The binder covers a mostly helical surface of chorismate mutase from Silvanigrellaceae, where leucine, isoleucine and aromatic side chains lie among charged ones. The binder itself is a two-helix minibinder of 65 residues.

Target sequence: MLNLNTLRKEIEDIDKLIIECLAKRENISTKIGEIKREMGIQIYDSEREKNLNSYYHELSLKFNLDPEFILKIFKLIIKKSRNVQLKN

Starting binder: NNMTLTDFVIMFLEFMIEDTEQDLEEVEEFLEMDPGNKKIEDLVELIEEFLDELEDKLEEYEEKQ

The two are predicted to dock like this:
């Protein structure tokens, strides 16, 4: 029999994992932005953004998730990474 | 048919891995343009460590299915 406290803990562990991954992703994006500025490389990459949209659309179908909801989440994540790279 | 929390985590980790692999490819190109740059070398190592963590976590959750 599932215990409500066990389910709450599982959700909390998942939330922590997601937040930790997003934090590490942001740290990497910051460092990439620094290197791009030092090398004079343009930060915006429209081809990469197109590839990511296709990827999580495929994932939404694979897992029978609402594509509109998933696209909104990952667009925010991608936009944040771009903004972090642009920070100066 | 039924999506579980495990399915969502697997989807998230697969996204993170693909995204991080693209970062690694890009940063490796930067290193080719400026060989021996310690700052870029350190970033490659950081990205590789993150990929290892993501892949380990993905394997952990795939075993729960």
């Amino acid at each position: 029999m599932l215990n409500l406290n066990t389910l709450r803990k599982e959700i909390e562990d998942i939330d922590k994992l997601i937040i930790e991954c997003l934090a590490k992703r942001e740290n990497i994006s910051t460092k990439i932005g620094e290197i791009k500025r030092e090398m004079g490389i343009q930060i915006y990459d429209s081809e990469r953004e197109k590839n990511l949209n296709s990827y999580y659309h495929e994932l939404s179908l694979k897992f029978n998730l609402d594509p509109e909801f998933i696209l909104k989440i990952f667009k925010l994540i991608i936009k944040k990474s771009r903004n972090v790279q642009l920070k100066n | 048919n039924n999506m579980t929390l495990t399915d969502f985590v697997i989807m998230f980790l697969e996204f993170m891995i693909e995204d991080t692999e693209q970062d690694l490819e890009e940063v490796e190109e930067f290193l080719e343009m400026d060989p021996g740059n310690k700052k870029i070398e350190d970033l490659v190592e950081l990205i590789e460590e993150f990929l290892d963590e993501l892949e380990d976590k993905l394997e952990e959750y795939e075993e729960k299915q």

Every structure here is predicted, and every effect reflects a computed score for the interface, not a measurement. Mutations are always in the binder, and each design is built on and compared with the best so far, called the current lead.

What does E14R/F15V/E53N do to the starting binder? Glu14 contacts target Tyr55 and Lys62, Phe15 rests on target Tyr56 and Phe74, and Glu53 pairs with target Lys24.

Result: Predicted binding is about unchanged, so the starting binder stays. Val15 keeps both aromatic partners, Arg14 meets target Leu59 and Phe63 but sits near positive Lys62, and Asn53 only grazes Lys24. New packing may offset the lost salt bridges.

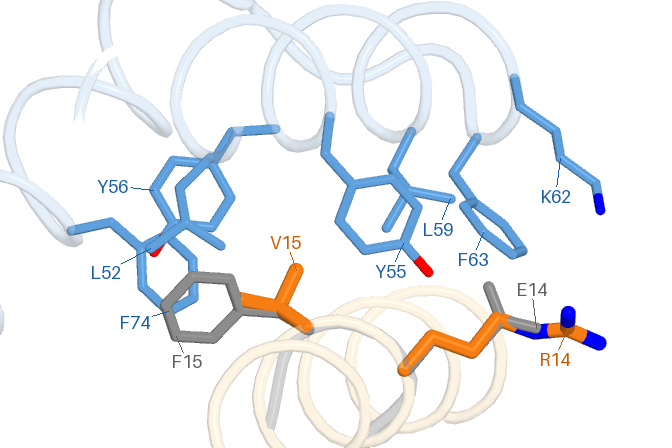
F15V and E14R near target Tyr56, Lys62 and Phe74, with old side chains gray, new ones orange and target residues blue. Here and below, any dashes link polar atoms that lie close in one sampled model; some don't hold up in repeat predictions, and the text doesn't count them.

Asp7 lies against target Phe63. How does D7W fare?

Result: It is predicted to strengthen binding and becomes the current lead. Trp7 touches the same residue, while binder Phe8 gains target Ile70 and binder Phe15 gains target Leu52. Removing a charge beside a nonpolar patch may be the benefit.

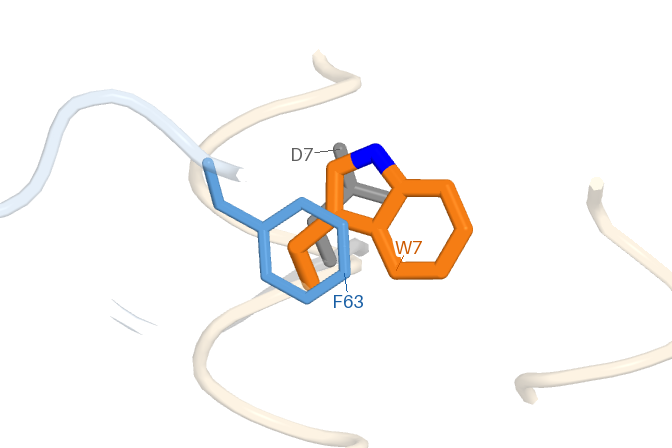
D7W beside target Phe63.

What about L5I/V27P/F30Y? Leu5 touches target Ile14, Val27 meets target Ile32, and Phe30 covers target Ile35, Lys36, Met39 and Ile41.

Result: This design underperforms in silico. Ile5 and Tyr30 keep the old partners, but Pro27 hardly reaches Ile32, and binder Met33 loses target Met39. Proline inside a helix is the likeliest cause, though it is not tested alone.

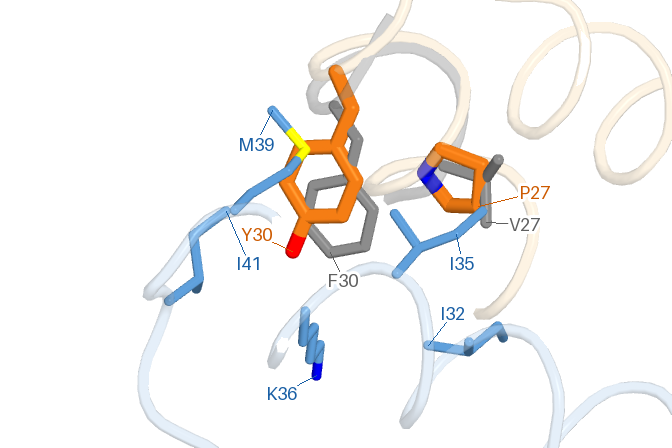
F30Y and V27P with target Ile32, Ile35 and Met39.

Phe8 touches target Leu65 and Ile70, Phe12 meets target Ile18, Cys21 and Leu22, and Lys57 lies on target Leu17. What follows from F8H/F12Y/K57V?

Result: The design is predicted to bind worse. His8 loses Ile70, Tyr12 hydrogen-bonds to the Ile18 backbone but loses Leu22, and Val57 keeps Leu17. More polar rings probably suit this greasy surface poorly.

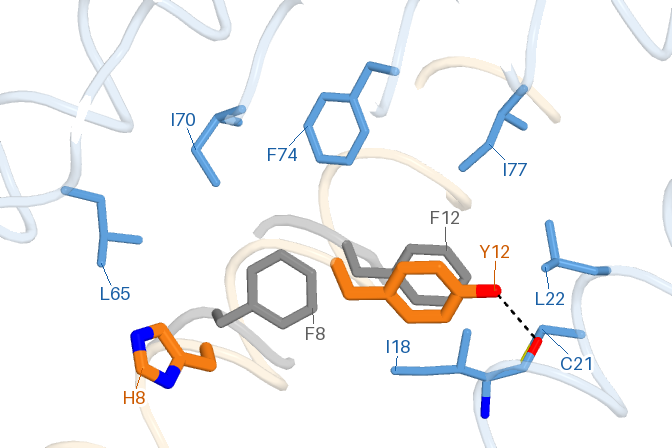
F12Y and F8H among target Ile18, Leu22, Leu65 and Ile70.

How does M11L/E53F compare? Met11 sits against target Tyr56, Leu59 and Phe74, and Glu53 forms a salt bridge with target Lys24.

Result: The pair is predicted to be helpful and is carried forward. Leu11 adds target Ile70, and Phe53 spreads over target Leu17, Glu20 and Lys24. Broader nonpolar contact at either position could be responsible.

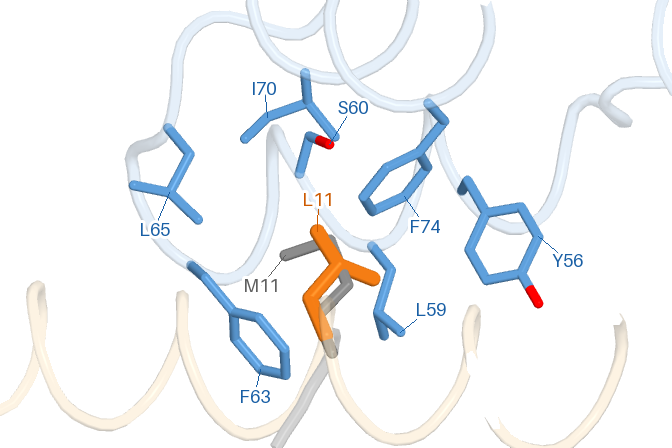
M11L among target Tyr56, Leu59, Ile70 and Phe74.

Leu46 leans on target Ile28 and Lys31. What does L46E change?

Result: It is predicted to be harmless, but is not adopted. Glu46 keeps both contacts, forms a salt bridge with Lys31 and hydrogen-bonds to target Asn27. These bonds may only repay the cost of taking a carboxylate partly out of water.

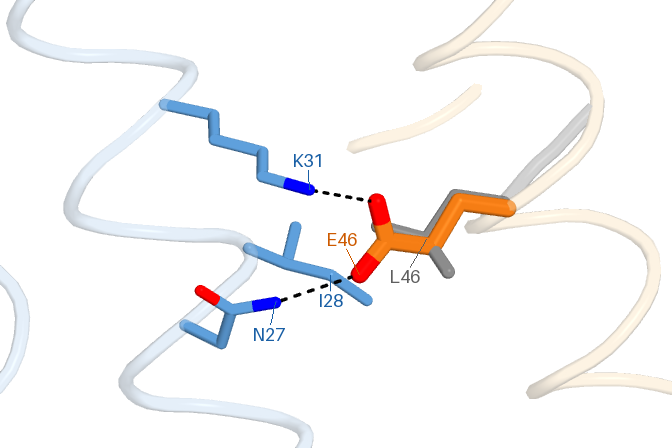
L46E beside target Asn27, Ile28 and Lys31.

What happens with F12W/F15L/I40F? Phe12 contacts target Ile18, Cys21 and Leu22; Phe15 contacts target Leu52, Tyr56, Phe74, Ile77 and Ile78; and Ile40 contacts target Ile35.

Result: Together they are predicted to weaken binding. Trp12 extends to Phe74 and Ile77, Leu15 trades Leu52, Ile77 and Ile78 for target Tyr55 and Leu59, and Phe40 keeps Ile35. Binder Leu11 loses Tyr56 and Phe74, suggesting that the bulky tryptophan may displace its neighbours.

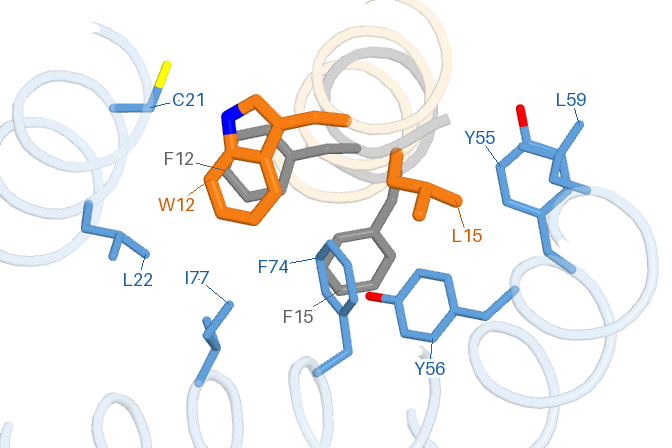
F15L and F12W with target Cys21, Tyr56, Phe74 and Ile77.

Val9 touches target Ile14, and Leu43 touches target Lys31, Ile32 and Ile35. Where does V9A/L43R land?

Result: It is about level by the score, and the current lead stays. Ala9 still reaches Ile14. Arg43 pairs with target Glu34 but loses Ile32 and approaches positive Lys31, effects that may cancel.

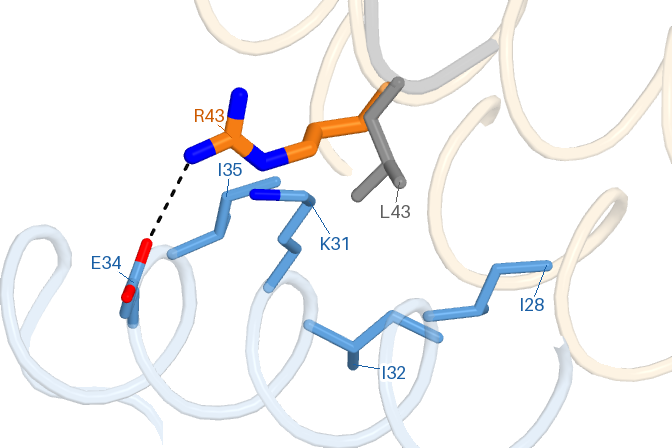
L43R near target Lys31, Ile32, Glu34 and Ile35.

What comes of W7F/E14D/Q22N? Trp7 rests on target Phe63, while Glu14 and Gln22 hydrogen-bond to target Tyr55 and Arg48, respectively.

Result: Predicted binding hardly moves, and nothing is kept. Phe7 and Asp14 preserve the old contacts, whereas Asn22 has no consistent partner. The bond to Arg48 seems dispensable.

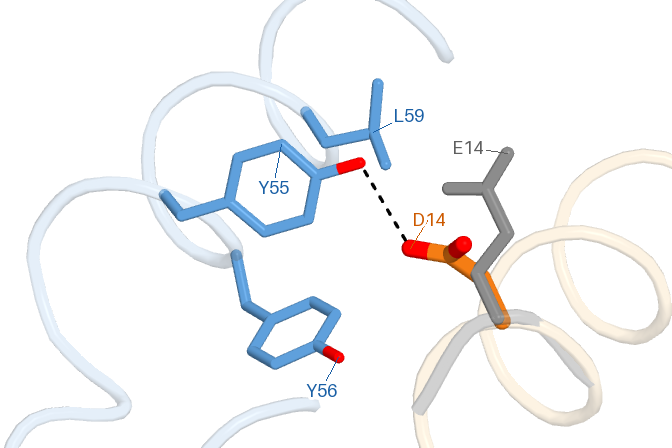
E14D near target Tyr55, Tyr56 and Leu59.

And L11F/E18Q/I40M? Leu11 sits among target Tyr56, Leu59, Ile70 and Phe74, Glu18 hydrogen-bonds to that tyrosine, and Ile40 touches target Ile35.

Result: This design is inferior by the score. Phe11 adds target Phe63 and Met40 adds target Met39, but Gln18 loses the hydrogen bond, and binder Phe8, Phe15 and Leu43 give up some packing. Crowding by the larger side chains is one possible explanation.

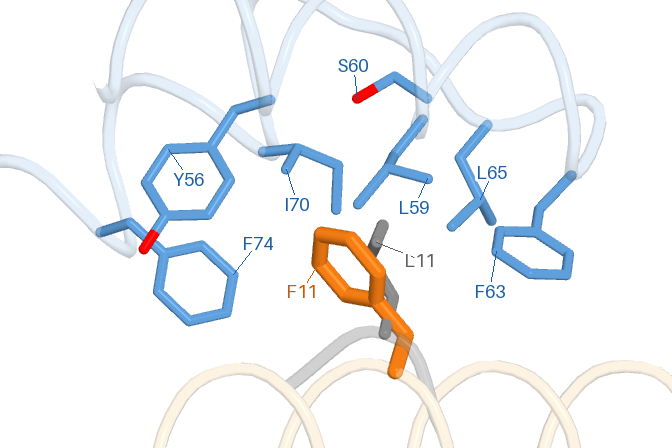
L11F among target Tyr56, Leu59, Phe63 and Phe74.

Phe12 lies on target Ile18, Cys21 and Leu22, and Asp19 pairs with target Arg25 and Arg48. What is the effect of F12L/D19R?

Result: The pair is predicted to be harmless, and the current lead stands. Leu12 contacts target Ile18 and Phe74. Arg19 loses the salt bridges and sits near positive Arg25, but reaches target Ile78. Leucine seems an adequate hydrophobic substitute, and those bridges may contribute little.

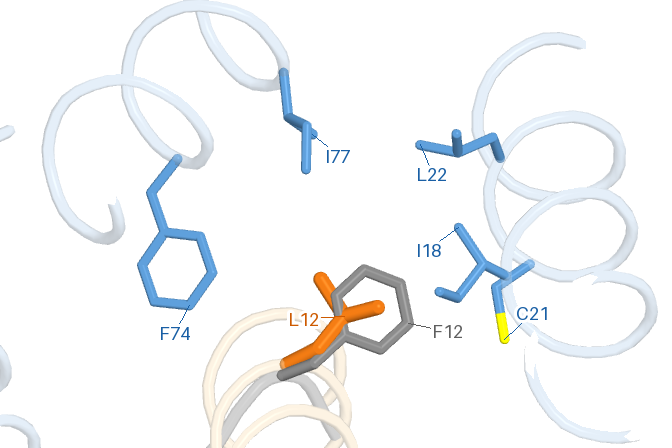
F12L among target Ile18, Cys21, Leu22 and Phe74.

How does L11A/F53E perform? Leu11 contacts target Tyr56, Leu59, Ile70 and Phe74, and Phe53 covers target Leu17, Glu20 and Lys24.

Result: It underperforms in silico. Ala11 merely brushes Leu59, and Glu53 returns to its salt bridge with Lys24. Lost nonpolar packing is the likely cause, though the two positions cannot be separated.

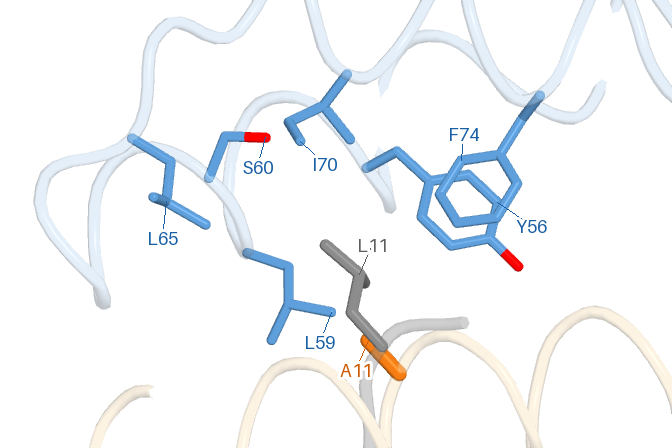
L11A with target Tyr56, Leu59, Ile70 and Phe74.

What does F8L/F15R/L43Y bring? Phe8 touches target Ile18 and Ile70; Phe15 sits among target Leu52, Tyr56, Phe74, Ile77 and Ile78; and Leu43 meets target Lys31, Ile32 and Ile35.

Result: The design is predicted to bind far worse. Arg15 retains Tyr56 and Phe74 but loses the aliphatic partners and nears target Arg48. Leu8 shifts to target Leu65, and Tyr43 loses Ile32 while hydrogen-bonding to target Glu34. A positive charge in a hydrophobic pocket is probably the main cost, although the other mutations may contribute.

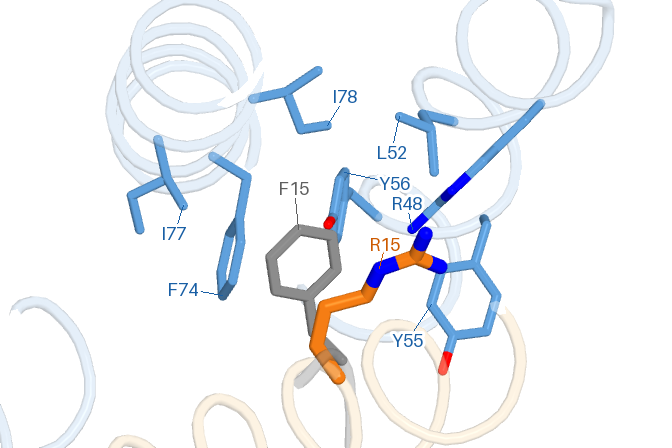
F15R among target Arg48, Leu52, Tyr56 and Phe74.

Val9 meets target Ile14, Phe12 meets target Ile18, Cys21 and Leu22, and Phe53 meets target Leu17, Glu20 and Lys24. What about V9A/F12S/F53P?

Result: The combination is predicted to be harmful. Ala9 keeps Ile14, Ser12 holds only Ile18, and Pro53 makes no lasting contact. Removing both rings probably costs packing, and proline may also distort the second helix.

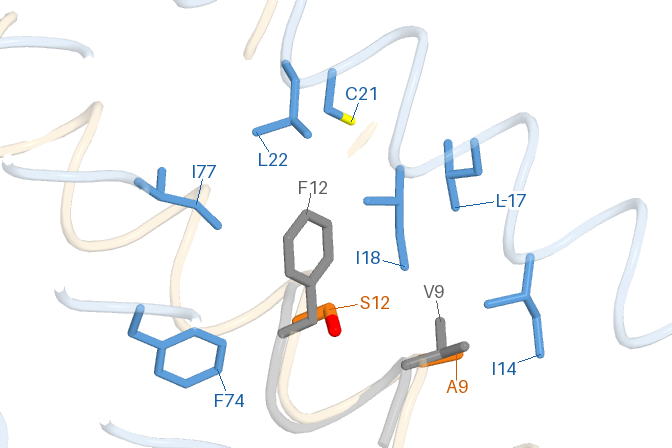
F12S and V9A near target Ile14, Ile18, Cys21 and Leu22.

How does E18D/D19T/Q22E fare? Glu18 hydrogen-bonds to target Tyr56, Asp19 pairs with target Arg25 and Arg48, and Gln22 hydrogen-bonds to Arg48.

Result: It outperforms the current lead in silico and replaces it. Asp18 keeps the Tyr56 bond, Thr19 hydrogen-bonds to Arg25, and Glu22 scarcely meets Arg48. Farther away, binder Asn2 gains a hydrogen bond to target Glu10. With salt bridges lost, the contacts do not readily explain the gain.

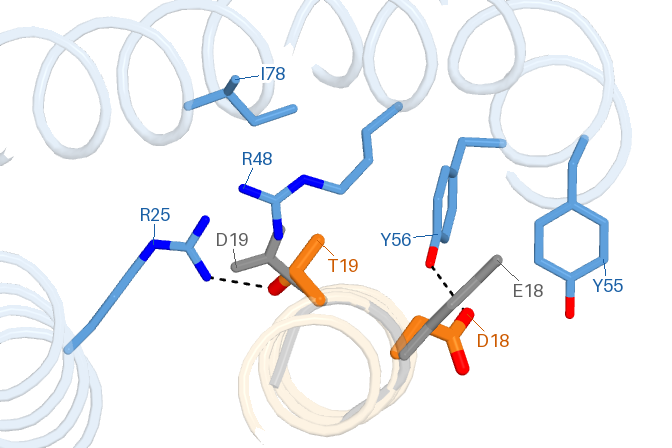
D19T and E18D near target Arg25, Arg48 and Tyr56.

What happens with W7N/M33K/F50W? Trp7 touches target Phe63, Met33 touches target Met39, and Phe50 lies across target Cys21, Lys24, Arg25 and Ile28.

Result: The design is predicted to bind about equally well and is not kept. Asn7 stays on Phe63 and hydrogen-bonds to its backbone, Lys33 keeps Met39, and Trp50 exchanges Arg25 for target Glu20. Position 7 apparently does not require a ring.

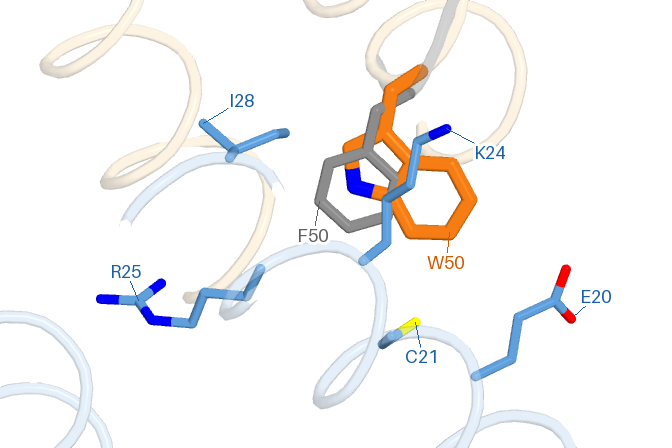
F50W with target Glu20, Cys21, Lys24, Arg25 and Ile28.

The best design overall carries D7W/M11L/E18D/D19T/Q22E/E53F and is far superior to the start by the score, with a confidently predicted interface.

Final binder: NNMTLTWFVILFLEFMIDTTEEDLEEVEEFLEMDPGNKKIEDLVELIEEFLDFLEDKLEEYEEKQ

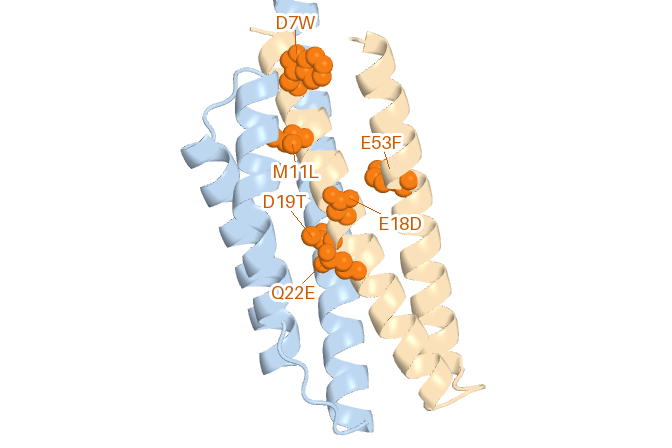
The final complex, with the target pale blue, the binder pale orange and side chains that differ from the start as orange spheres.

What does this target want from a binder? The predictions favor a hydrophobic face on the first helix, with binder Phe8, Leu11, Phe12 and Phe15 against the patch around target Ile18, Tyr56, Ile70 and Phe74. Leucine appears the best size at 11. Phenylalanine serves at 12 and 15, although designs with Leu12 or Val15 hold level. On the second helix, binder Phe50 and Phe53 extend the packing along target Leu17 to Ile28.

Around this core, the predictions favor an uncharged residue at 7 and short hydrogen-bonding side chains at 18 and 19, facing target Tyr56 and Arg25, together with binder Glu22. Added salt bridges at 43 and 46 bring no predicted gain. The predictions disfavor proline within the helices, polar side chains at 8 and 12, oversized ones at 11 and 12, alanine at 11 and especially arginine at 15. Since most mutations come in groups, these single-position preferences remain inferences.